The target is a DUSAM domain-containing protein from Haloferax, possibly just one domain of it.

Target sequence: MTDAVDLPVRVRDALTAAFGDAREAIRSGDTETARECTEKASRILQHKVPPSPLKEQLKHGLAAVERTVADEPLVASEYLRLMKQLLDE

Starting nanobody, numbered sequentially along the chain: QVQLQESGGGLVQAGGSLRLSCAASGRTSSLYFMGWFRQAPGKEREFVTAIIKDGSLTNYADSVKGRFTISRDNAKNTAYLQMNSLKPEDTAVYYCAGLSVSLSRSDSSKVYWGQGTQVTVSS

The two are predicted to dock like this:
């Protein structure tokens, strides 16, 4: 299996960018921007990614990041990094 | 609920090795992410390494890559941190963290922390 879900390049790039932007916002201490980035990623996921194991993994990850970003920013940031890795598989 | 218990810390000379264990108990089937963080005196807690449930993805802080290895034994619900080539800069309290993830219970996504284990690396 060379691609997890056959995402268009533009969708994969948009999700990767949103995860990266969220991590940058966390690094800057900007929790509100981080949440906006994860909400953007959630909308992309909902509307542009077909049902798949990858979609469910990313849904779980985004929910966890939203719940933890204020109180556990280090954990949220590393989870975003793992989710970017899932897109590269 | 999940409880995490670290062990294996101690005093070691620079260049030496230690192996930390983090035993998880309780509702461990939802622990998707397990990892290690550390906090040196007067510094903020920092990420060390993490592994996901099926072991397929690991992350390492740049400062420990090539020296530290995380592994996970799901039969024992235990994560391990093998620390080689230890430096005085690795001196810290090491905390195990576990992240429970559940979409069916949006309020049940939680980070669990162990009590910490001291690692002291003497020069």
């Amino acid at each position: 299996m060379t691609d997890a879900v056959d995402l268009p390049v533009r969708v994969r790039d948009a999700l990767t960018a949103a995860f990266g932007d969220a991590r940058e916002a966390i690094r800057s201490g900007d929790t509100e921007t981080a949440r906006e980035c994860t909400e953007k990623a959630s909308r992309i996921l909902q509307h542009k990614v077909p049902p798949s194991p990858l979609k469910e993994q990313l849904k779980h990850g985004l929910a966890a990041v939203e719940r933890t970003v204020a109180d556990e920013p280090l954990v949220a940031s590393e989870y975003l990094r793992l989710m970017k890795q899932l897109l590269d598989e | 609920q999940v409880q995490l218990q670290e062990s294996g810390g101690g005093l070691v000379q620079a260049g030496g090795s230690l192996r930390l264990s983090c035993a998880a108990s309780g509702r461990t089937s939802s622990l998707y992410f397990m990892g290690w963080f550390r906090q040196a005196p007067g510094k903020e807690r920092e990420f060390v390494t993490a592994i996901i449930k099926d072991g397929s993805l690991t992350n390492y802080a740049d400062s420990v890559k090539g020296r530290f290895t995380i592994s996970r034994d799901n039969a024992k619900n235990t994560a391990y941190l093998q620390m080689n080539s230890l430096k005085p800069e690795d001196t810290a309290v090491y905390y195990c963290a576990g992240l429970s993830v559940s979409l069916s219970r949006s309020d049940s996504s939680k980070v669990y922390w162990g009590q910490g284990t001291q690692v002291t690396v003497s020069s």

All structures and binding effects here are predictions, not measurements, and may be mistaken.

## Mutant 1: F33I/L57N

The starting nanobody is the first template. Its Phe33, in CDR1, rests against target Glu78 and Leu82, while Leu57, in CDR2, meets target Leu82, Gln85 and Leu86. The mutant ranks lower and has no reliable placement. Both replacements remove nonpolar surface beside target Leu82, so either could be responsible.

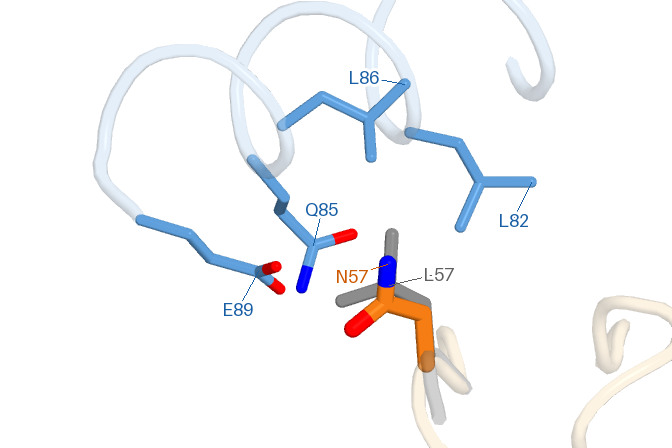
L57N, overlaid on the template's pose near target Leu82, Gln85 and Leu86, with the old side chain gray, the new one orange and target residues blue. Each close-up shows one of several predicted models, with close polar atoms joined by dashes; only those that persist from model to model count as bonds in the text.

## Mutant 2: Y32L/S109D

Tyr32 in CDR1 grazes target Tyr79, and Ser109 in CDR3 lies against target Arg67. This pair is predicted to diminish binding, and the complex becomes uncertain. Aspartate might seem a natural partner for arginine, but a charge in a snug site can cost more in lost water than it repays. Y32L may also contribute.

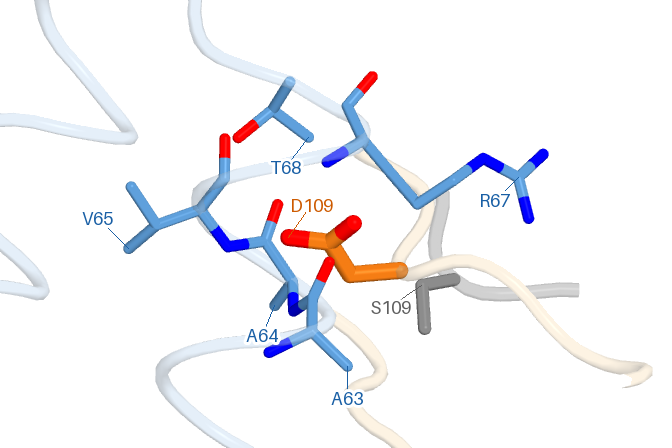
S109D, overlaid on the template's pose near target Ala64 and Arg67.

## Mutant 3: F33Y

This replacement adds a hydroxyl to the ring that contacts target Glu78 and Leu82. By the model, the mutant is less likely to bind, and its position is unresolved. The site probably lacks either room or a hydrogen-bond partner for the hydroxyl.

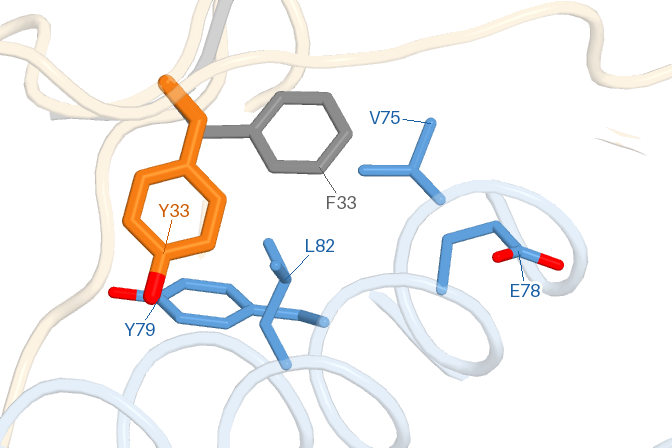
F33Y, overlaid on the template's pose near target Glu78, Tyr79 and Leu82.

## Mutant 4: Y32N/D107F

Both original residues are peripheral: Tyr32 brushes target Tyr79, and Asp107 in CDR3 brushes target Arg67. The mutant ranks higher and becomes the template. Asn32 lightly touches target His60 and Tyr79, while Phe107 makes no lasting contact. These contacts do not explain the gain, and neither replacement can be credited alone.

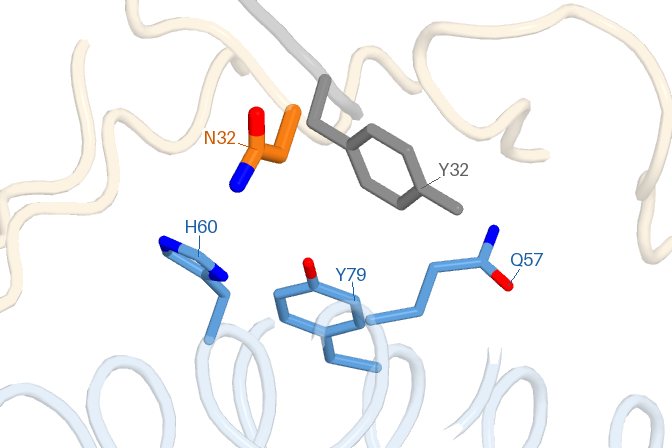
Y32N, with target Gln57, His60 and Tyr79.

## Mutant 5: S108N/S109V

In CDR3, Ser108 skims target Arg67, and Ser109 now fits against target Ala64 and Arg67. The mutant ranks far worse, with no dependable binding mode. Branched valine may crowd the target helix where serine fits, although Asn108 could share the blame.

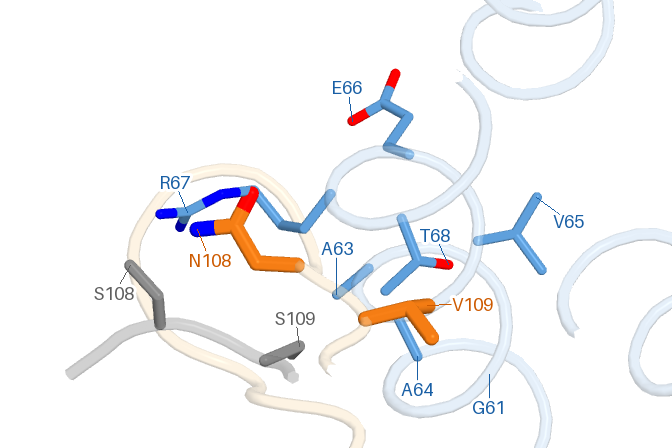
S109V and S108N, overlaid on the template's pose near target Ala64, Arg67 and Thr68.

## Mutant 6: L103F

Leu103 in CDR3 leans on target Lys59 and His60. Phenylalanine here is predicted to be very harmful, leaving the nanobody without a clear placement. Both side chains are hydrophobic, so shape is the likely problem: a broad, rigid ring may not fit where leucine does.

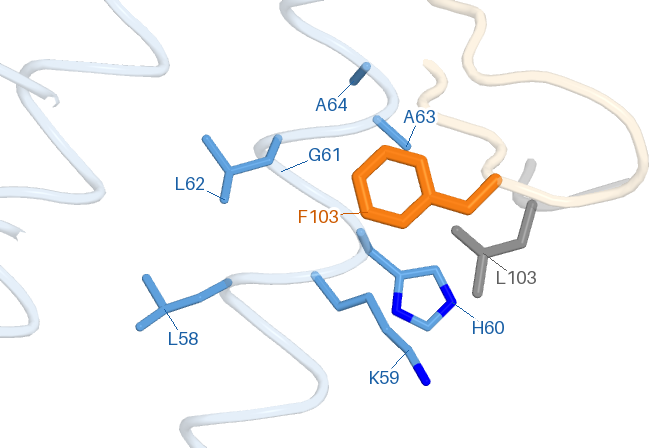
L103F, overlaid on the template's pose near target Lys59 and His60.

## Mutant 7: A50R/T58E

In CDR2, Ala50 just reaches target Leu82, and the backbone of Thr58 hydrogen-bonds to target Gln85. The mutant ranks much lower, and no convincing complex emerges. Glutamate could in principle keep a backbone bond, so suspicion falls more on the long, charged arginine beside a nonpolar patch.

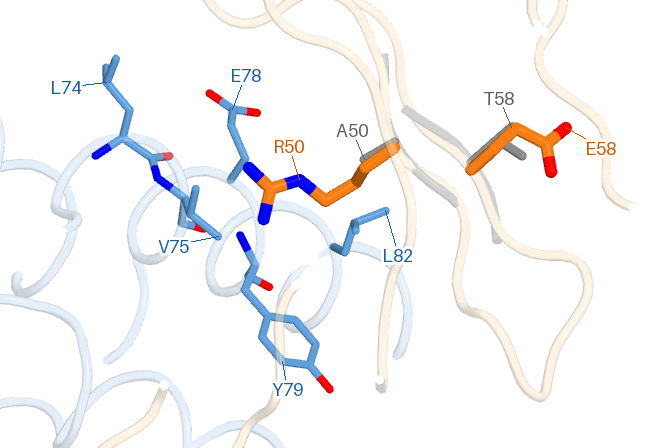
A50R and T58E, overlaid on the template's pose, with target Glu78, Tyr79 and Leu82.

## Mutant 8: I52L/S56G

Ile52 sits against target Leu82, while its CDR2 neighbor Ser56 has no consistent contact. Together the replacements are predicted to boost binding, and both enter the template. Leu52 reaches target Tyr79 as well as Leu82, and Gly56 stays clear of the target. Elsewhere, nanobody Leu99 loses a contact with target Val75. Leucine's different branching may suit the hydrophobic patch, or glycine may ease the loop's turn.

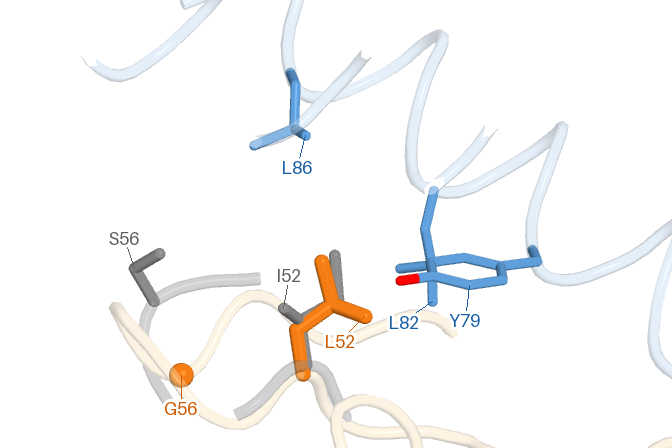
I52L and S56G, with target Tyr79, Leu82 and Leu86.

## Mutant 9: A50G/L99D

Ala50 makes glancing contact with target Leu82, and Leu99 in CDR3 nestles against target Ala64 and Tyr79. The model finds this mutant far less likely to bind and cannot place it with confidence. Aspartate probably buries a charge on a nonpolar surface, and glycine may loosen the strand leading into CDR2.

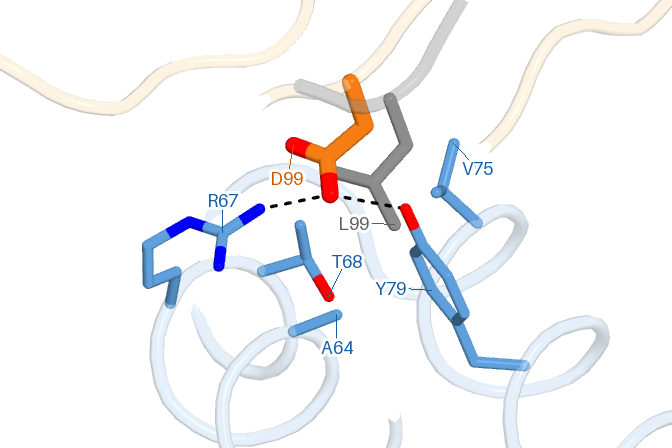
L99D, with target Ala64, Val75 and Tyr79.

## Mutant 10: L99Q/V101A

Leu99 covers target Ala64 and Tyr79, and nearby Val101 contacts target His60 and Ala64. The mutant ranks far lower, and its pose is doubtful. One replacement adds polarity and the other removes bulk, so together they probably weaken CDR3's hydrophobic cover over target Ala64.

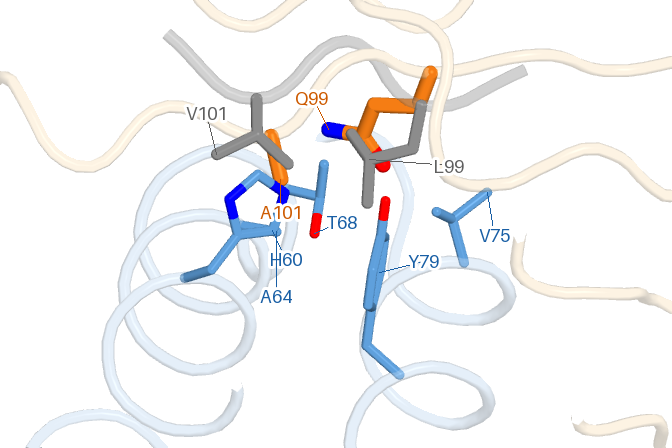
L99Q and V101A, with target His60, Ala64 and Tyr79.

## Mutant 11: T58L/R105F

Thr58 bonds through its backbone to target Gln85, and Arg105 in CDR3 only grazes target Arg67. Predicted binding is greatly diminished, with no settled arrangement. The contacts offer little explanation, though either replacement might alter the shape of its loop.

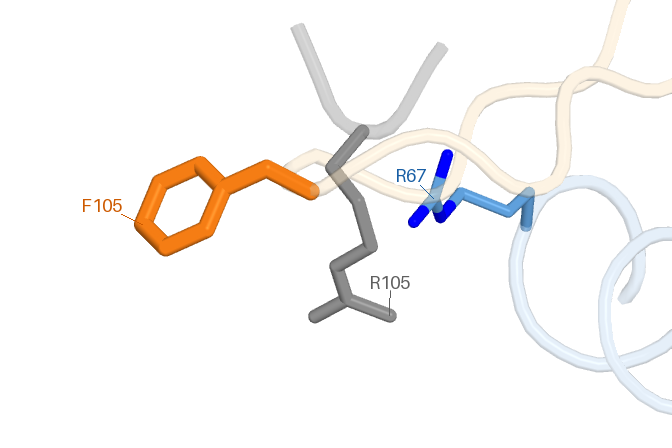
R105F, overlaid on the template's pose beside target Arg67.

## Mutant 12: A50M/S108D

Ala50 lightly touches target Leu82, while Ser108 has no persistent contact in this template. The mutant ranks worse. Met50 now presses on target Glu78 and Leu82, but nanobody Phe33 loses those same partners, and nanobody Asn59 loses its hydrogen bond to target Gln85. Asp108 makes no stable contact. Methionine appears to displace a better-fitting neighbor, showing how a new contact can come at a net cost.

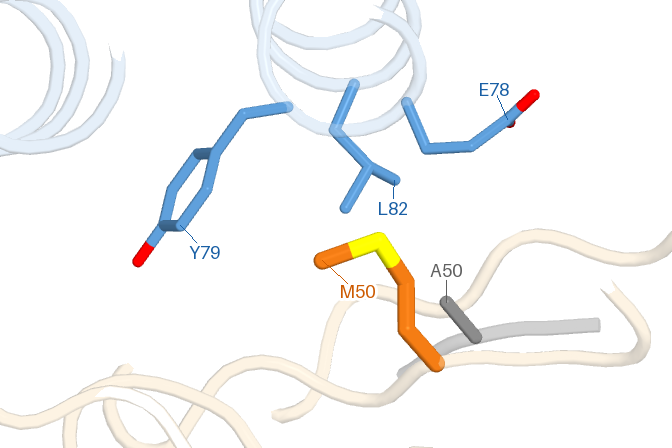
A50M, with target Glu78, Tyr79 and Leu82.

## Mutant 13: T58L/V111T

Thr58 supplies the backbone bond to target Gln85, and Val111 in CDR3 tucks against target Thr68, Glu72 and Val75. The pair is predicted to be strongly harmful, and the docking is unreliable. Threonine keeps valine's shape but puts a hydroxyl in a packed site. However, T58L also appears in mutant 11 and could account for both losses.

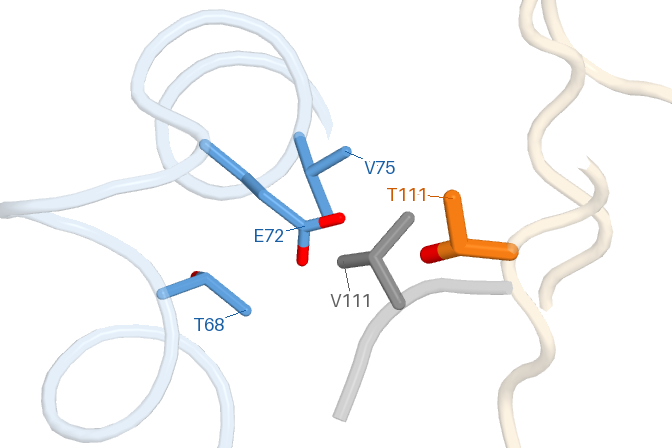
V111T, with target Thr68, Glu72 and Val75.

## Mutant 14: K110L/V111K

Lys110 in CDR3 brushes target Thr68, next to Val111 with its contacts to target Thr68, Glu72 and Val75. This mutant ranks much worse and finds no trustworthy pose. Lys111 could in principle pair with target Glu72, but its length and charge probably suit this compact site poorly. The effect of Leu110 cannot be separated.

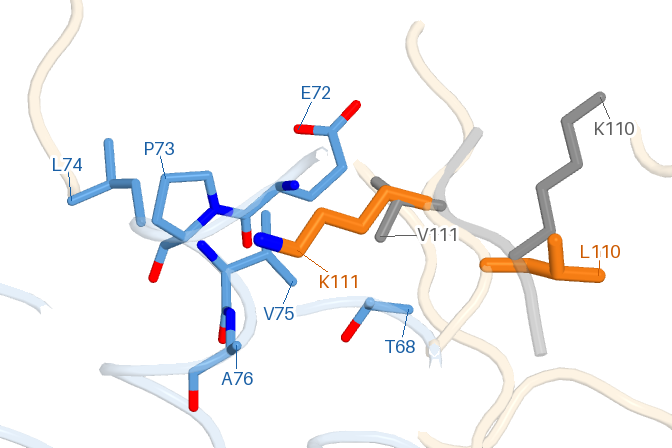
V111K and K110L, overlaid on the template's pose near target Thr68, Glu72 and Val75.

## Mutant 15: S108P

Ser108 lies in CDR3 with no regular partner on the target. Proline is predicted to be helpful and joins the template. It makes only faint contact with target Arg67, but nanobody Leu99 regains target Val75, and nanobody Lys65 no longer sits near the like-charged target Arg81. Proline restricts the backbone and may hold the loop in a favorable shape, something the asparagine and aspartate tried here would not do as well.

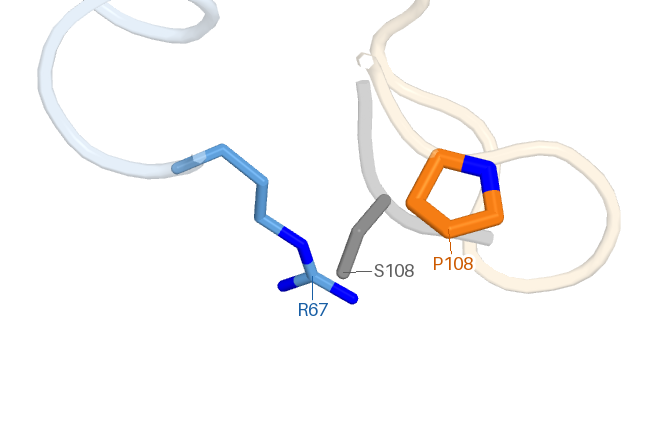
S108P, beside target Arg67.

## Mutant 16: S109P/V111F

Ser109 adjoins target Ala64 and Arg67, and Val111 fills the space by target Thr68, Glu72 and Val75. By the model, binding becomes much less likely, and the interface is ill-defined. A second consecutive proline may distort the loop, and phenylalanine may overfill valine's site.

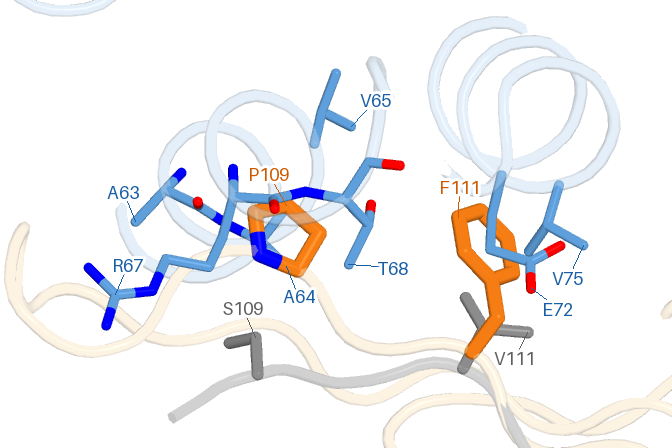
V111F and S109P, overlaid on the template's pose near target Ala64, Arg67, Glu72 and Val75.

## Mutant 17: F33R

Phe33 now contacts target Val75, Glu78, Tyr79 and Leu82. With arginine in its place, the mutant ranks far lower and lacks a credible pose. A possible salt bridge to target Glu78 apparently cannot make up for the ring. Like the tyrosine result, this suggests a site that prefers a flat, wholly nonpolar side chain.

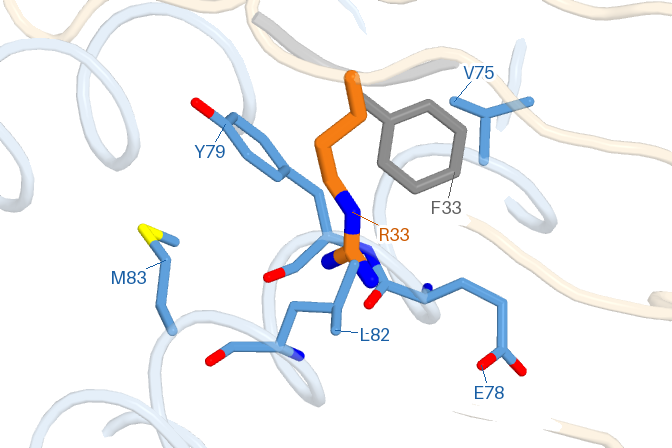
F33R, overlaid on the template's pose near target Val75, Glu78, Tyr79 and Leu82.

## What the predictions favor

The best design is mutant 15, which carries Y32N/I52L/S56G/D107F/S108P. It ranks far higher than the starting nanobody, and its interface is predicted with confidence.

Final sequence: QVQLQESGGGLVQAGGSLRLSCAASGRTSSLNFMGWFRQAPGKEREFVTAILKDGGLTNYADSVKGRFTISRDNAKNTAYLQMNSLKPEDTAVYYCAGLSVSLSRSFPSKVYWGQGTQVTVSS

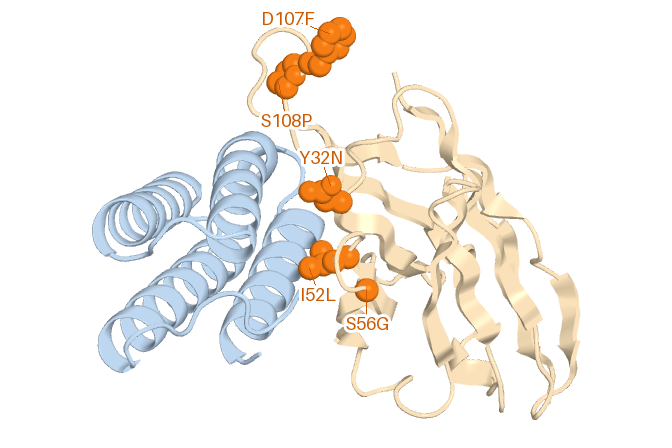
The final complex, with the target pale blue, the nanobody pale orange and the replaced side chains as orange spheres.

The predictions favor closely fitted, mostly nonpolar side chains against this target's helices. The patch around target Val75, Glu78, Tyr79, Leu82 and Leu86 takes the plain aromatic ring of nanobody Phe33 and the aliphatic Leu52 and Leu57. Framework Phe37, Phe47 and Trp113 extend the cover, though none was varied. In CDR3, medium-sized hydrophobic Leu99, Val101 and Leu103 span target His60, Ala64 and Tyr79, small Ser109 fits by target Arg67, and compact Val111 meets target Thr68, Glu72 and Val75. Hydrogen bonds run from nanobody Asn59 and the Thr58 backbone to target Gln85, and from Trp113 to target Glu72.

The modelled gains come with a subtle change of shape at nanobody position 52 and changes at the margins, most clearly proline at 108. The predictions favor keeping alanine at 50 and threonine at 58, and avoiding extra bulk at 103, 109 and 111 or polar groups at 33, 99 and 111, although much of this rests on paired replacements. They also discourage putting a charge into a packed site merely because the target has an opposite charge nearby.